Interviewer: The binder covers a patch of loops, with a little strand and helix, on a subtilisin inhibitor-like protein from Actinoplanes regularis.

The target sequence is: MLFRVRTSLTAGAAILATASSAAAAGGETARAPVTGSRLTLAHVAEGGPATEVSLTCDPDGGRHPKPAQACAELARVGADPAKLKPADRYCFLLYQPVTARLSGVWRGRAVKWAHQYGNNCEMNRATGVLFDF

The starting minibinder, of 82 residues, is: MSSREKLEKLYEEIIEEFSKSKDYILLQAASAIKFLLFKLERGASLEEIKEMVEEGLAQFEPYLSPKNREYLKKIKEILDEN

Here is the predicted structure of the unmutated complex.
């Protein structure tokens, strides 16, 4: 008679093993790894030159003259230059409009931003290192 | 007339004076008005642009020609009327 001995092995051990997988479920929401960023920054003077640089973040690089500082500023404001705090200074009242542009991919998200400033001083006051090229 | 319209009229006056005198220094005053009109178009308050003009007079007045100083004071008067 073998029927009673075989059934005693199906109890508790398999149930306890499945309870340990709950810790793996708690970890499945791990933050997506920081994907790199690949951006184009430009400023275009009305009737004048256009200057453009590449910026990469995580890792920081590209043609931007200070990529680590530029990436840090973008991280502070979620790649929205409108949220940068302007420097506490005044600019000469000279009308030489310049358009700043930011486009590309920021940590997996497409970004596109542009703003027209009354002159370079106003742009540099508003954006600091980001458009300082 | 609104402050914008008064500034536009003053700009035209300066450009006409420049066309007659060929005094290129007048283009500084014209440029200042264009800057203020740009700021107004982009939603700057009259108080914000009043402060810009006052700071410009405070910091740059010694470096302005007598005529450009007079024009900046006219700009301030236009802004103070509102």
């Amino acid at each position: 008679m073998l029927f009673r001995v075989r059934t005693s092995l199906t109890a508790g051990a398999a149930i306890l093993a499945t309870a340990s997988s709950a810790a793996a479920a708690g970890g499945e929401t791990a933050r997506a790894p920081v994907t790199g960023s690949r951006l184009t920054l430009a400023h275009v003077a009305e009737g004048g030159p256009a200057t453009e640089v590449s910026l990469t973040c995580d890792p920081d690089g590209g043609r931007h003259p200070k990529p680590a500082q530029a990436c840090a500023e973008l991280a502070r404001v979620g790649a929205d230059p409108a949220k940068l705090k302007p420097a506490d200074r005044y600019c000469f009242l000279l009308y030489q409009p310049v358009t700043a542009r930011l486009s590309g991919v920021w940590r997996g998200r497409a970004v596109k931003w542009a703003h027209q400033y009354g002159n370079n001083c106003e742009m540099n006051r508003a954006t600091g290192v980001l458009f300082d090229f | 007339m609104s402050s914008r319209e008064k500034l536009e009229k003053l700009y035209e006056e300066i450009i006409e004076e420049f066309s007659k005198s060929k005094d290129y220094i007048l283009l500084q005053a014209a440029s200042a008005i264009k800057f203020l009109l740009f700021k107004l178009e982009r939603g700057a308050s009259l108080e914000e642009i009043k402060e810009m003009v006052e700071e410009g007079l405070a910091q740059f007045e010694p470096y302005l020609s007598p005529k450009n100083r007079e024009y900046l004071k006219k700009i301030k008067e236009i802004l103070d009327e509102n």

How do they meet?

Designer: Everything said here about structures and binding comes from computed predictions, not measurements. The target offers a hydrophobic loop bearing Tyr90, Phe92, Leu93, Leu94 and Tyr95, beside Gln116, Tyr117, Gly118 and the acidic Glu122. The binder's second helix covers most of this patch, while its third reaches Tyr90 and Phe92.

Interviewer: What does Ser31→Val do in the binder's second helix?

Designer: It comes out far behind the start in the prediction. Ser31 hydrogen-bonds to the backbone of target Tyr95, whereas the valine variant has no reliable placement on the target. Valine lacks a hydroxyl and adds a branch, and either could matter.

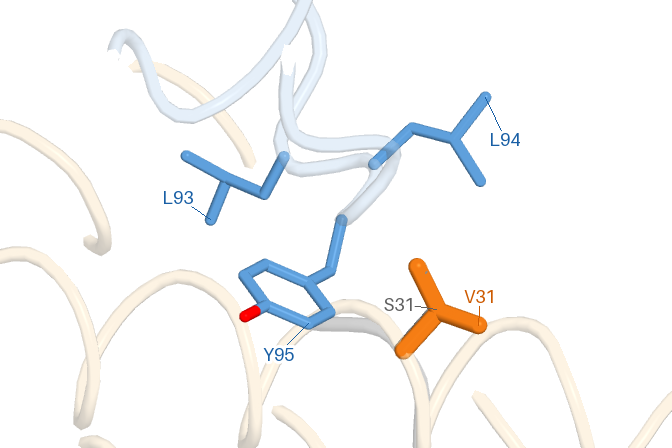
Binder Ser31→Val laid onto the earlier pose, with the old side chain gray, the new one orange and target Leu93, Leu94 and Tyr95 blue. Here and below, any dashes link polar atoms that lie close in one sampled model; the discussion ignores those that don't recur across predictions.

Interviewer: And Ser31→Arg?

Designer: Predicted binding is far weaker, with no dependable pose. Arginine can donate hydrogen bonds, but it is probably too long to fit where serine meets the target's backbone.

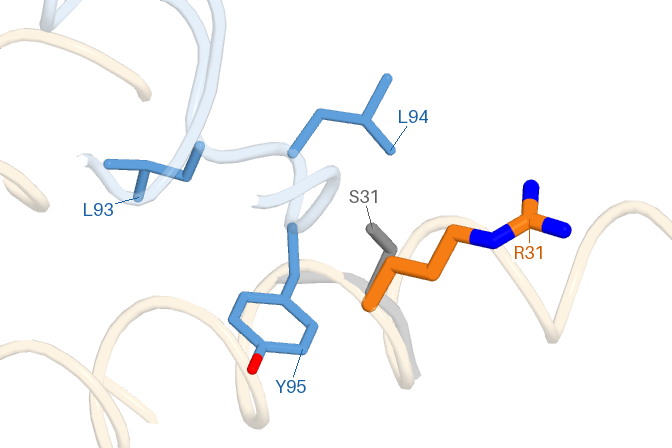
Binder Ser31→Arg beside target Leu93, Leu94 and Tyr95.

Interviewer: What about Phe60→Tyr, in the third helix?

Designer: That variant falls far behind in the prediction. Phe60 rests against target Phe92, and after the swap the binder's position is uncertain. Tyrosine adds only a hydroxyl, which may be costly to bury in a hydrophobic contact.

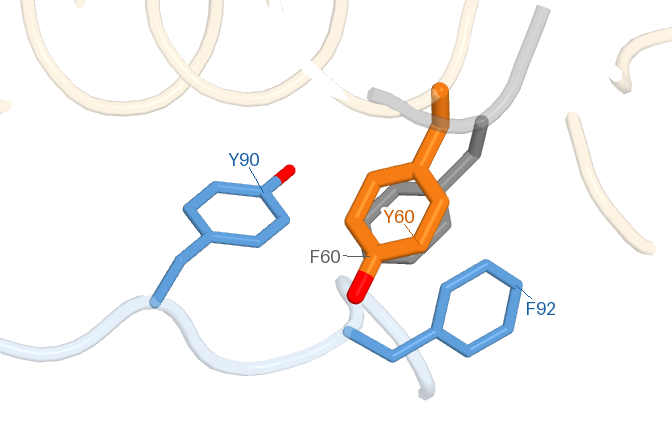
Binder Phe60→Tyr with target Tyr90 and Phe92.

Interviewer: Suppose Ala32→Gln and Arg42→Phe come together in the second helix.

Designer: Predicted binding is much weaker. Originally Ala32 just grazes target Leu93, and Arg42 target Gln116; the variant finds no convincing placement. Glutamine might crowd the loop, or phenylalanine might suit its polar neighbor poorly, but the effects cannot be separated.

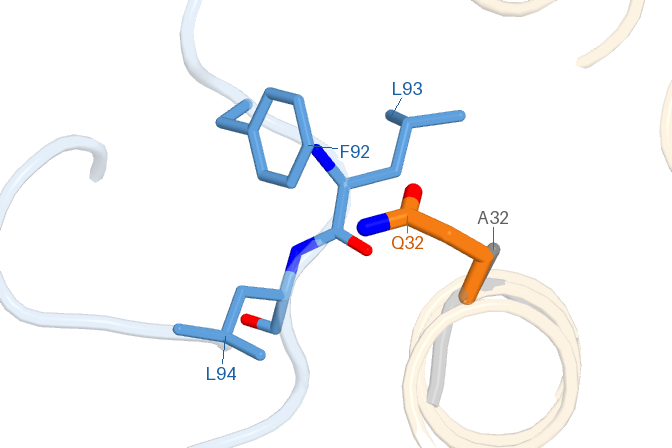
Binder Ala32→Gln laid onto the earlier pose, with target Phe92, Leu93 and Leu94.

Interviewer: How does Phe35→Ile fare with Glu55→Asp?

Designer: The pair comes out far behind in the prediction, so the start remains the running best. Binder Phe35 nestles among target Leu93, Leu94, Tyr95, Gly118 and Glu122, while Glu55, in the third helix, leans on target Tyr90. Both replacements are smaller and may fall short of those surfaces, though there is no trustworthy pose to inspect.

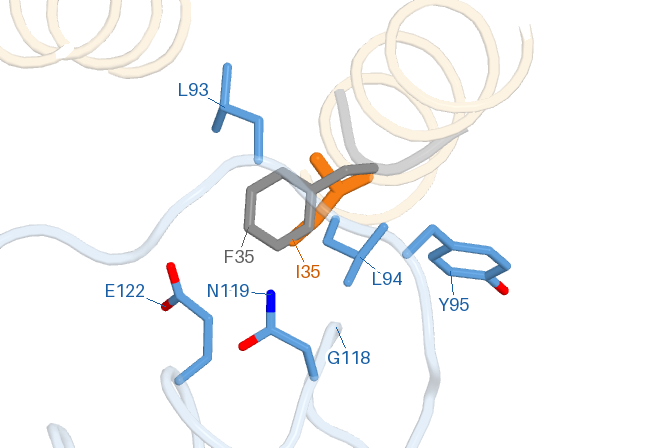
Binder Phe35→Ile among target Leu93, Leu94, Tyr95, Gly118 and Glu122.

Interviewer: What happens with Arg42→Gln alone?

Designer: Predicted binding is stronger, and this becomes the running best. Where arginine only brushes target Gln116, glutamine hydrogen-bonds to that residue's backbone. Its shorter, neutral side chain seems to put an amide at a suitable distance from the target strand.

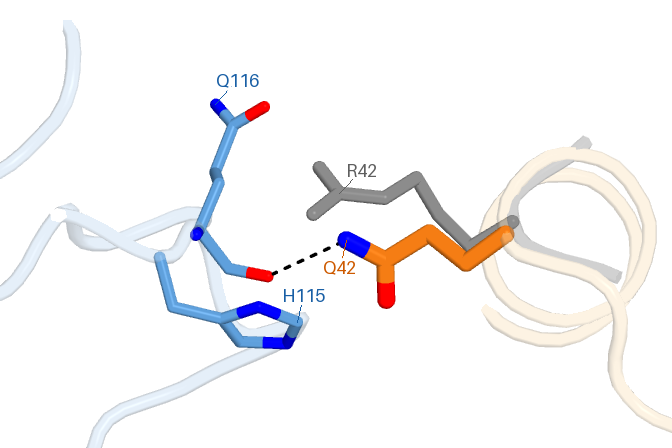
Binder Arg42→Gln beside target His115 and Gln116.

Interviewer: With Gln42 carried forward, what do Lys6→Arg and Leu72→Ile do?

Designer: They come out level in the prediction and are not kept. These positions, in the first and fourth helices, have no lasting target contact before or after. Elsewhere, binder Leu57 gains contact with target Leu93, while binder Phe35 loses target Leu94.

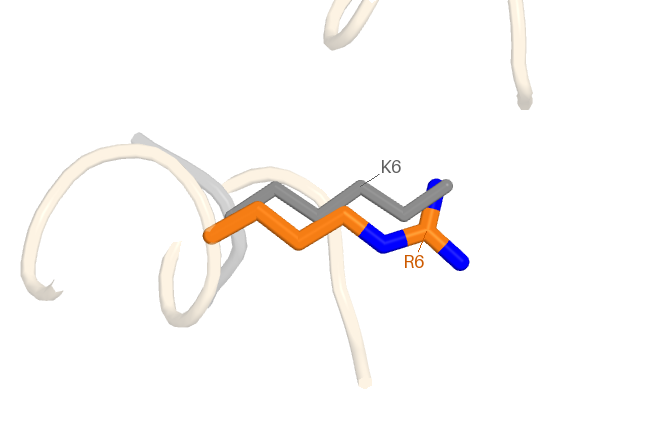
Binder Lys6→Arg, with no target residue close enough to draw.

Interviewer: And Phe38→Leu, in the second helix?

Designer: It comes out behind the running best in the prediction. The Phe38 ring spans target Tyr95, Gln116, Tyr117 and Gly118, but leucine reaches only Tyr95 and Gln116. Binder Phe35 also loses target Leu94, although binder Met52 picks up target Leu93. The broad ring apparently covers this surface more fully.

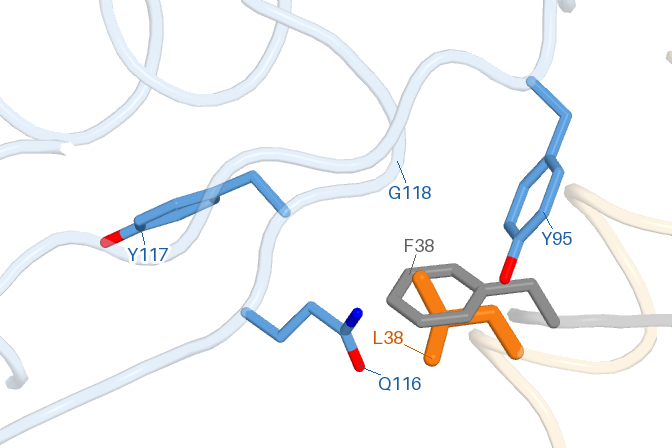
Binder Phe38→Leu with target Tyr95, Gln116, Tyr117 and Gly118.

Interviewer: What about Phe35→Tyr together with Glu55→Asp?

Designer: Predicted binding is weaker, and the contacts do not explain why. Tyr35 keeps the old ring's partners and adds a hydrogen bond to target Glu122, Asp55 still meets target Tyr90, and binder Leu64 gains target Phe92. Either swap could be responsible; an extra hydrogen bond does not guarantee a gain.

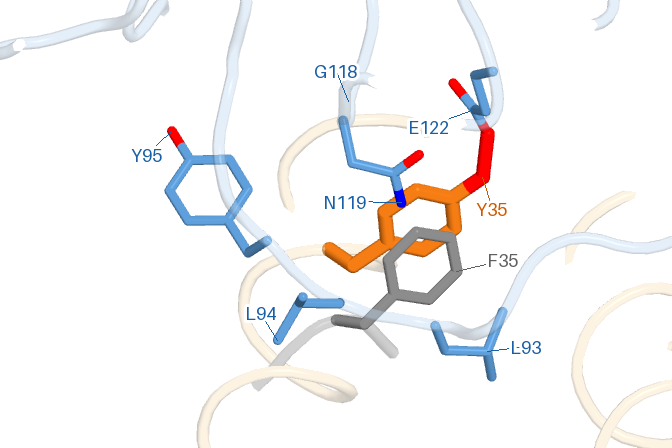
Binder Phe35→Tyr among target Leu93, Leu94, Tyr95, Gly118 and Glu122.

Interviewer: Take the neighboring swaps Lys34→Leu and Phe35→Val.

Designer: Together they land far behind in the prediction, without a settled pose. Binder Lys34 lies along target Tyr95, which Phe35 also touches. Valine probably leaves much of the ring's space empty, but losing lysine's long chain could contribute too.

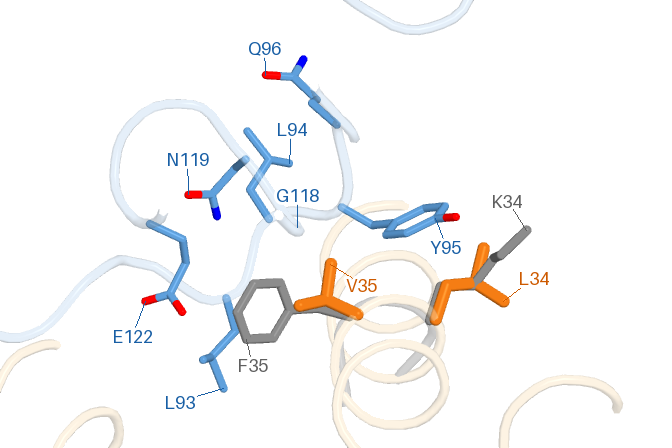
Binder Lys34→Leu and Phe35→Val laid onto the earlier pose, with target Leu93, Leu94, Tyr95, Gly118 and Glu122.

Interviewer: How about Lys34→Glu with Lys39→Ile?

Designer: Predicted binding is far weaker, and no credible arrangement emerges. In the running best, Lys34 contacts target Tyr95 and Lys39 forms a salt bridge with target Glu122. Isoleucine cannot make that bridge, and both swaps make the helix more negative, plausibly a poor match for Glu122. Neither can be blamed alone.

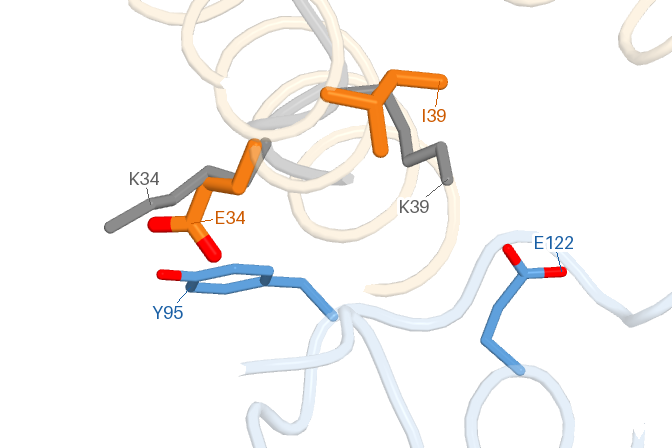
Binder Lys34→Glu and Lys39→Ile laid onto the earlier pose, with target Tyr95 and Glu122.

Interviewer: What does Lys6→Arg do by itself?

Designer: Predicted binding is about the same, so lysine stays. The swap preserves the positive charge, and neither side chain steadily engages the target.

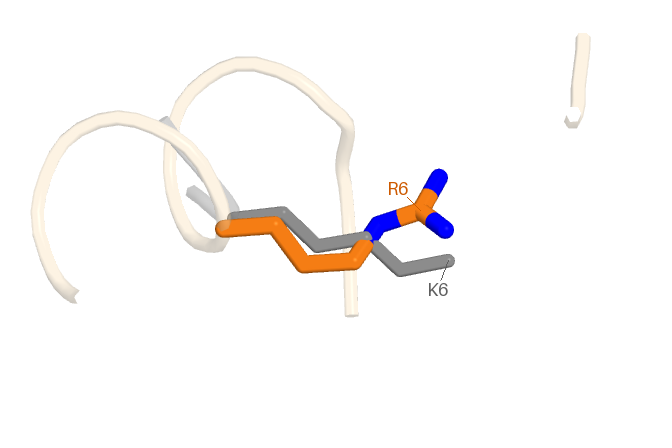
Binder Lys6→Arg, with no target residue within drawing range.

Interviewer: And Ile49→Leu, in the third helix?

Designer: It roughly ties with the running best in the prediction and is not adopted. Neither isomer holds a target contact. A backbone hydrogen bond appears between binder Met52 and target Tyr90, without a clear benefit.

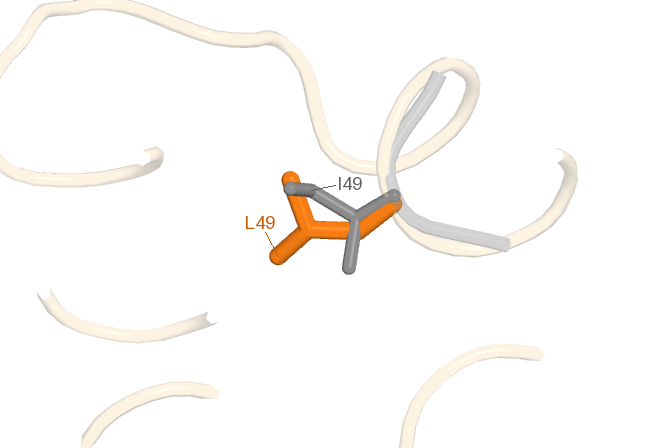
Binder Ile49→Leu, with no target residue near enough to show.

Interviewer: What happens with Phe38→Tyr?

Designer: The variant comes out far behind in the prediction, and its docking is uncertain. Phe38 fits against target Tyr95 and the stretch from Gln116 to Gly118. Since leucine also does worse here, the site seems to favor a full ring while lacking room, or a partner, for a hydroxyl.

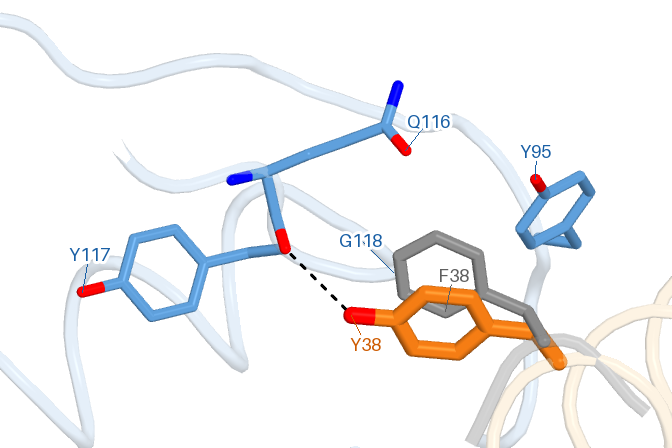
Binder Phe38→Tyr with target Tyr95, Gln116, Tyr117 and Gly118.

Interviewer: How does Ser31→Thr fare?

Designer: Predicted binding is much weaker, with no reliable pose. Threonine retains a hydroxyl that could in principle bond to the backbone of target Tyr95, as serine's does. Taken with valine and arginine, this suggests a space too tight for even an extra methyl group.

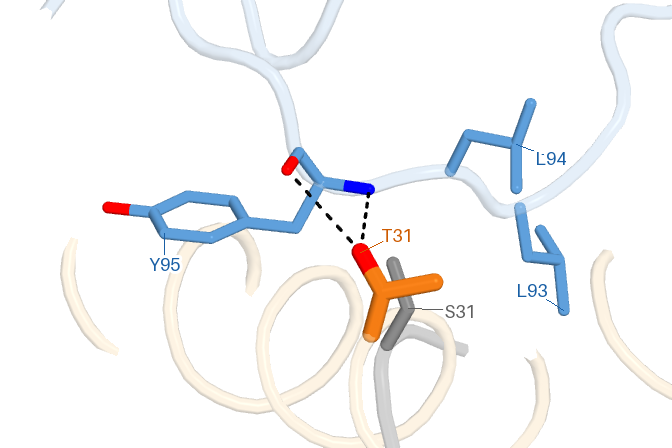
Binder Ser31→Thr laid onto the earlier pose, with target Leu93, Leu94 and Tyr95.

Interviewer: What about Lys76→Arg, in the fourth helix?

Designer: The prediction is essentially unchanged, and the running best stands. One positive side chain replaces another, and neither stays in touch with the target.

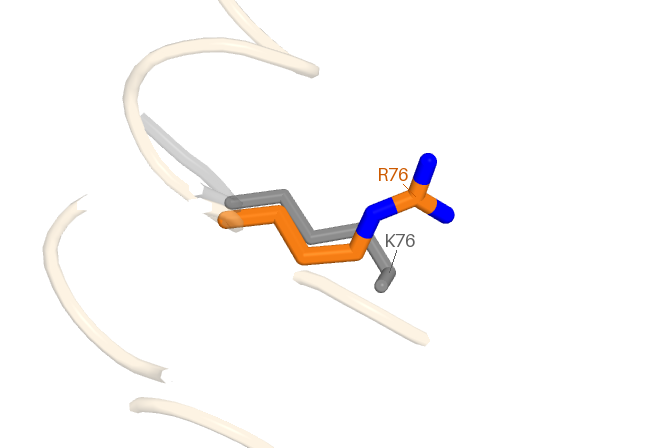
Binder Lys76→Arg, with no target residue close enough to draw.

Interviewer: Suppose Ile49→Leu is paired with Asn68→Tyr.

Designer: That comes out ahead in the prediction, and both swaps join Gln42 in the running best. Position 49 still has no steady target contact. In the fourth helix, Asn68 has none either, but tyrosine reaches target Phe92. Because Ile49→Leu alone is neutral, the new aromatic contact is the likelier cause, though the swaps could cooperate.

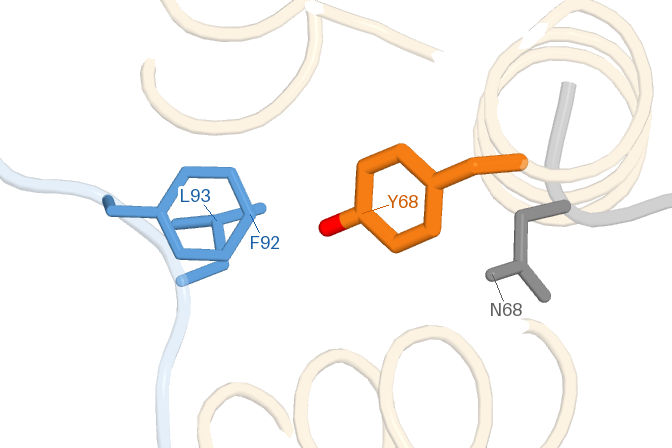
Binder Asn68→Tyr beside target Phe92 and Leu93.

Interviewer: On that background, what does Lys6→Arg do?

Designer: Predicted binding holds about level, and the swap is left out. Position 6 again sits clear of the target with either side chain.

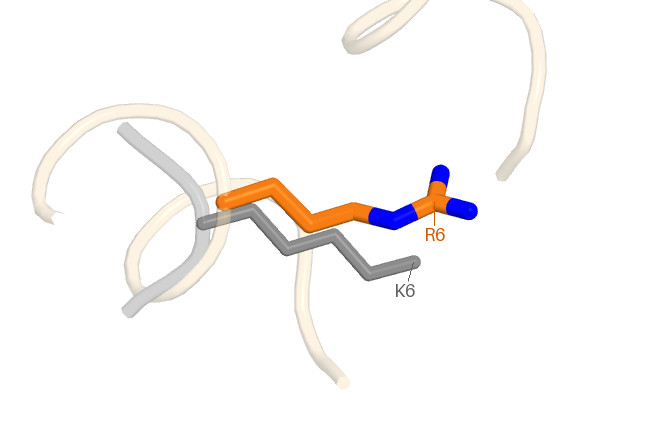
Binder Lys6→Arg, with no target residue near enough to appear.

Interviewer: And Leu64→Phe, in the loop between the binder's third and fourth helices?

Designer: Predicted binding is stronger, making this the running best. Leucine only skims target Phe92, whereas phenylalanine settles against it. Elsewhere, binder Leu36 meets target Leu93, and target Tyr90 gains contact with binder Phe60 and a backbone hydrogen bond with binder Met52. The larger ring may help seat the whole target loop.

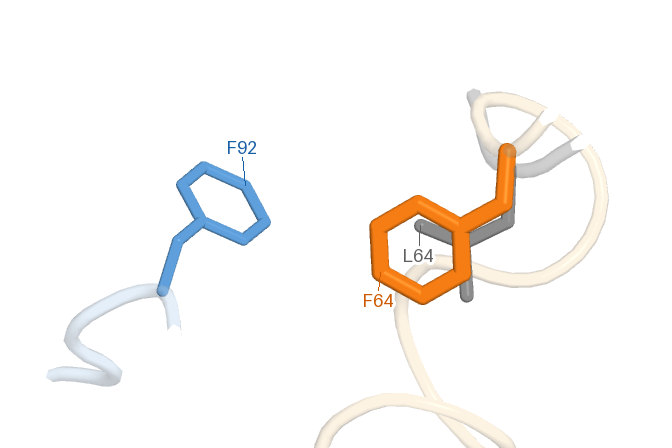
Binder Leu64→Phe beside target Phe92.

Interviewer: Which design is best overall?

Designer: The one carrying Arg42→Gln, Ile49→Leu, Leu64→Phe and Asn68→Tyr. It comes out far ahead of the start in the prediction, with a confidently modelled interface.

Its sequence is: MSSREKLEKLYEEIIEEFSKSKDYILLQAASAIKFLLFKLEQGASLEELKEMVEEGLAQFEPYFSPKYREYLKKIKEILDEN

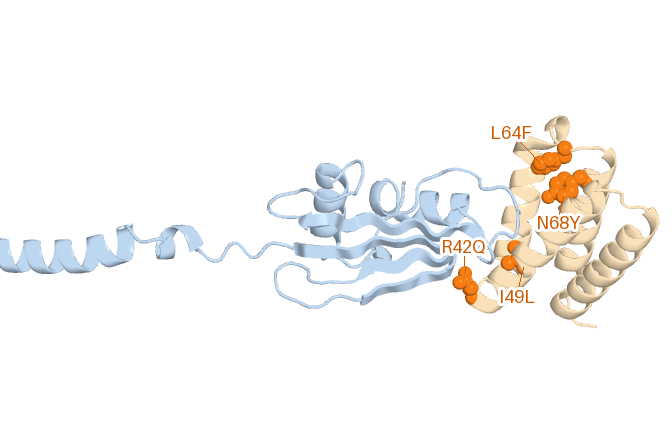
The whole final complex, with the target pale blue, the binder pale orange and the side chains that differ from the start as orange spheres.

Interviewer: So what does this target want from a binder?

Designer: The predictions favor a second helix with phenylalanines at 35 and 38, covering the surface around target Tyr95 and Gly118. Polar anchors flank them: a small serine at 31 for the backbone of target Tyr95, lysine at 39 for target Glu122, and glutamine at 42 for the backbone of target Gln116. In the final model, binder Lys34 lies on Tyr95, while binder Ala32 and Leu36 meet target Leu93, with Ala32 bonding to it backbone to backbone.

Around target Phe92, they favor aromatic rings, with phenylalanine at binder positions 60 and 64. Tyr68 appears helpful when introduced, although it is not among the final model's steady contacts. Binder Met52, Glu55 and Phe60 hold target Tyr90.

They disfavor larger side chains at 31, leucine at 38, and tyrosine at 38 or 60. Replacing Ala32, Lys34, Phe35, Lys39 or Glu55 also looks risky, though that evidence comes only from paired swaps. Conservative swaps away from the interface, on their own, leave predicted binding about where it is.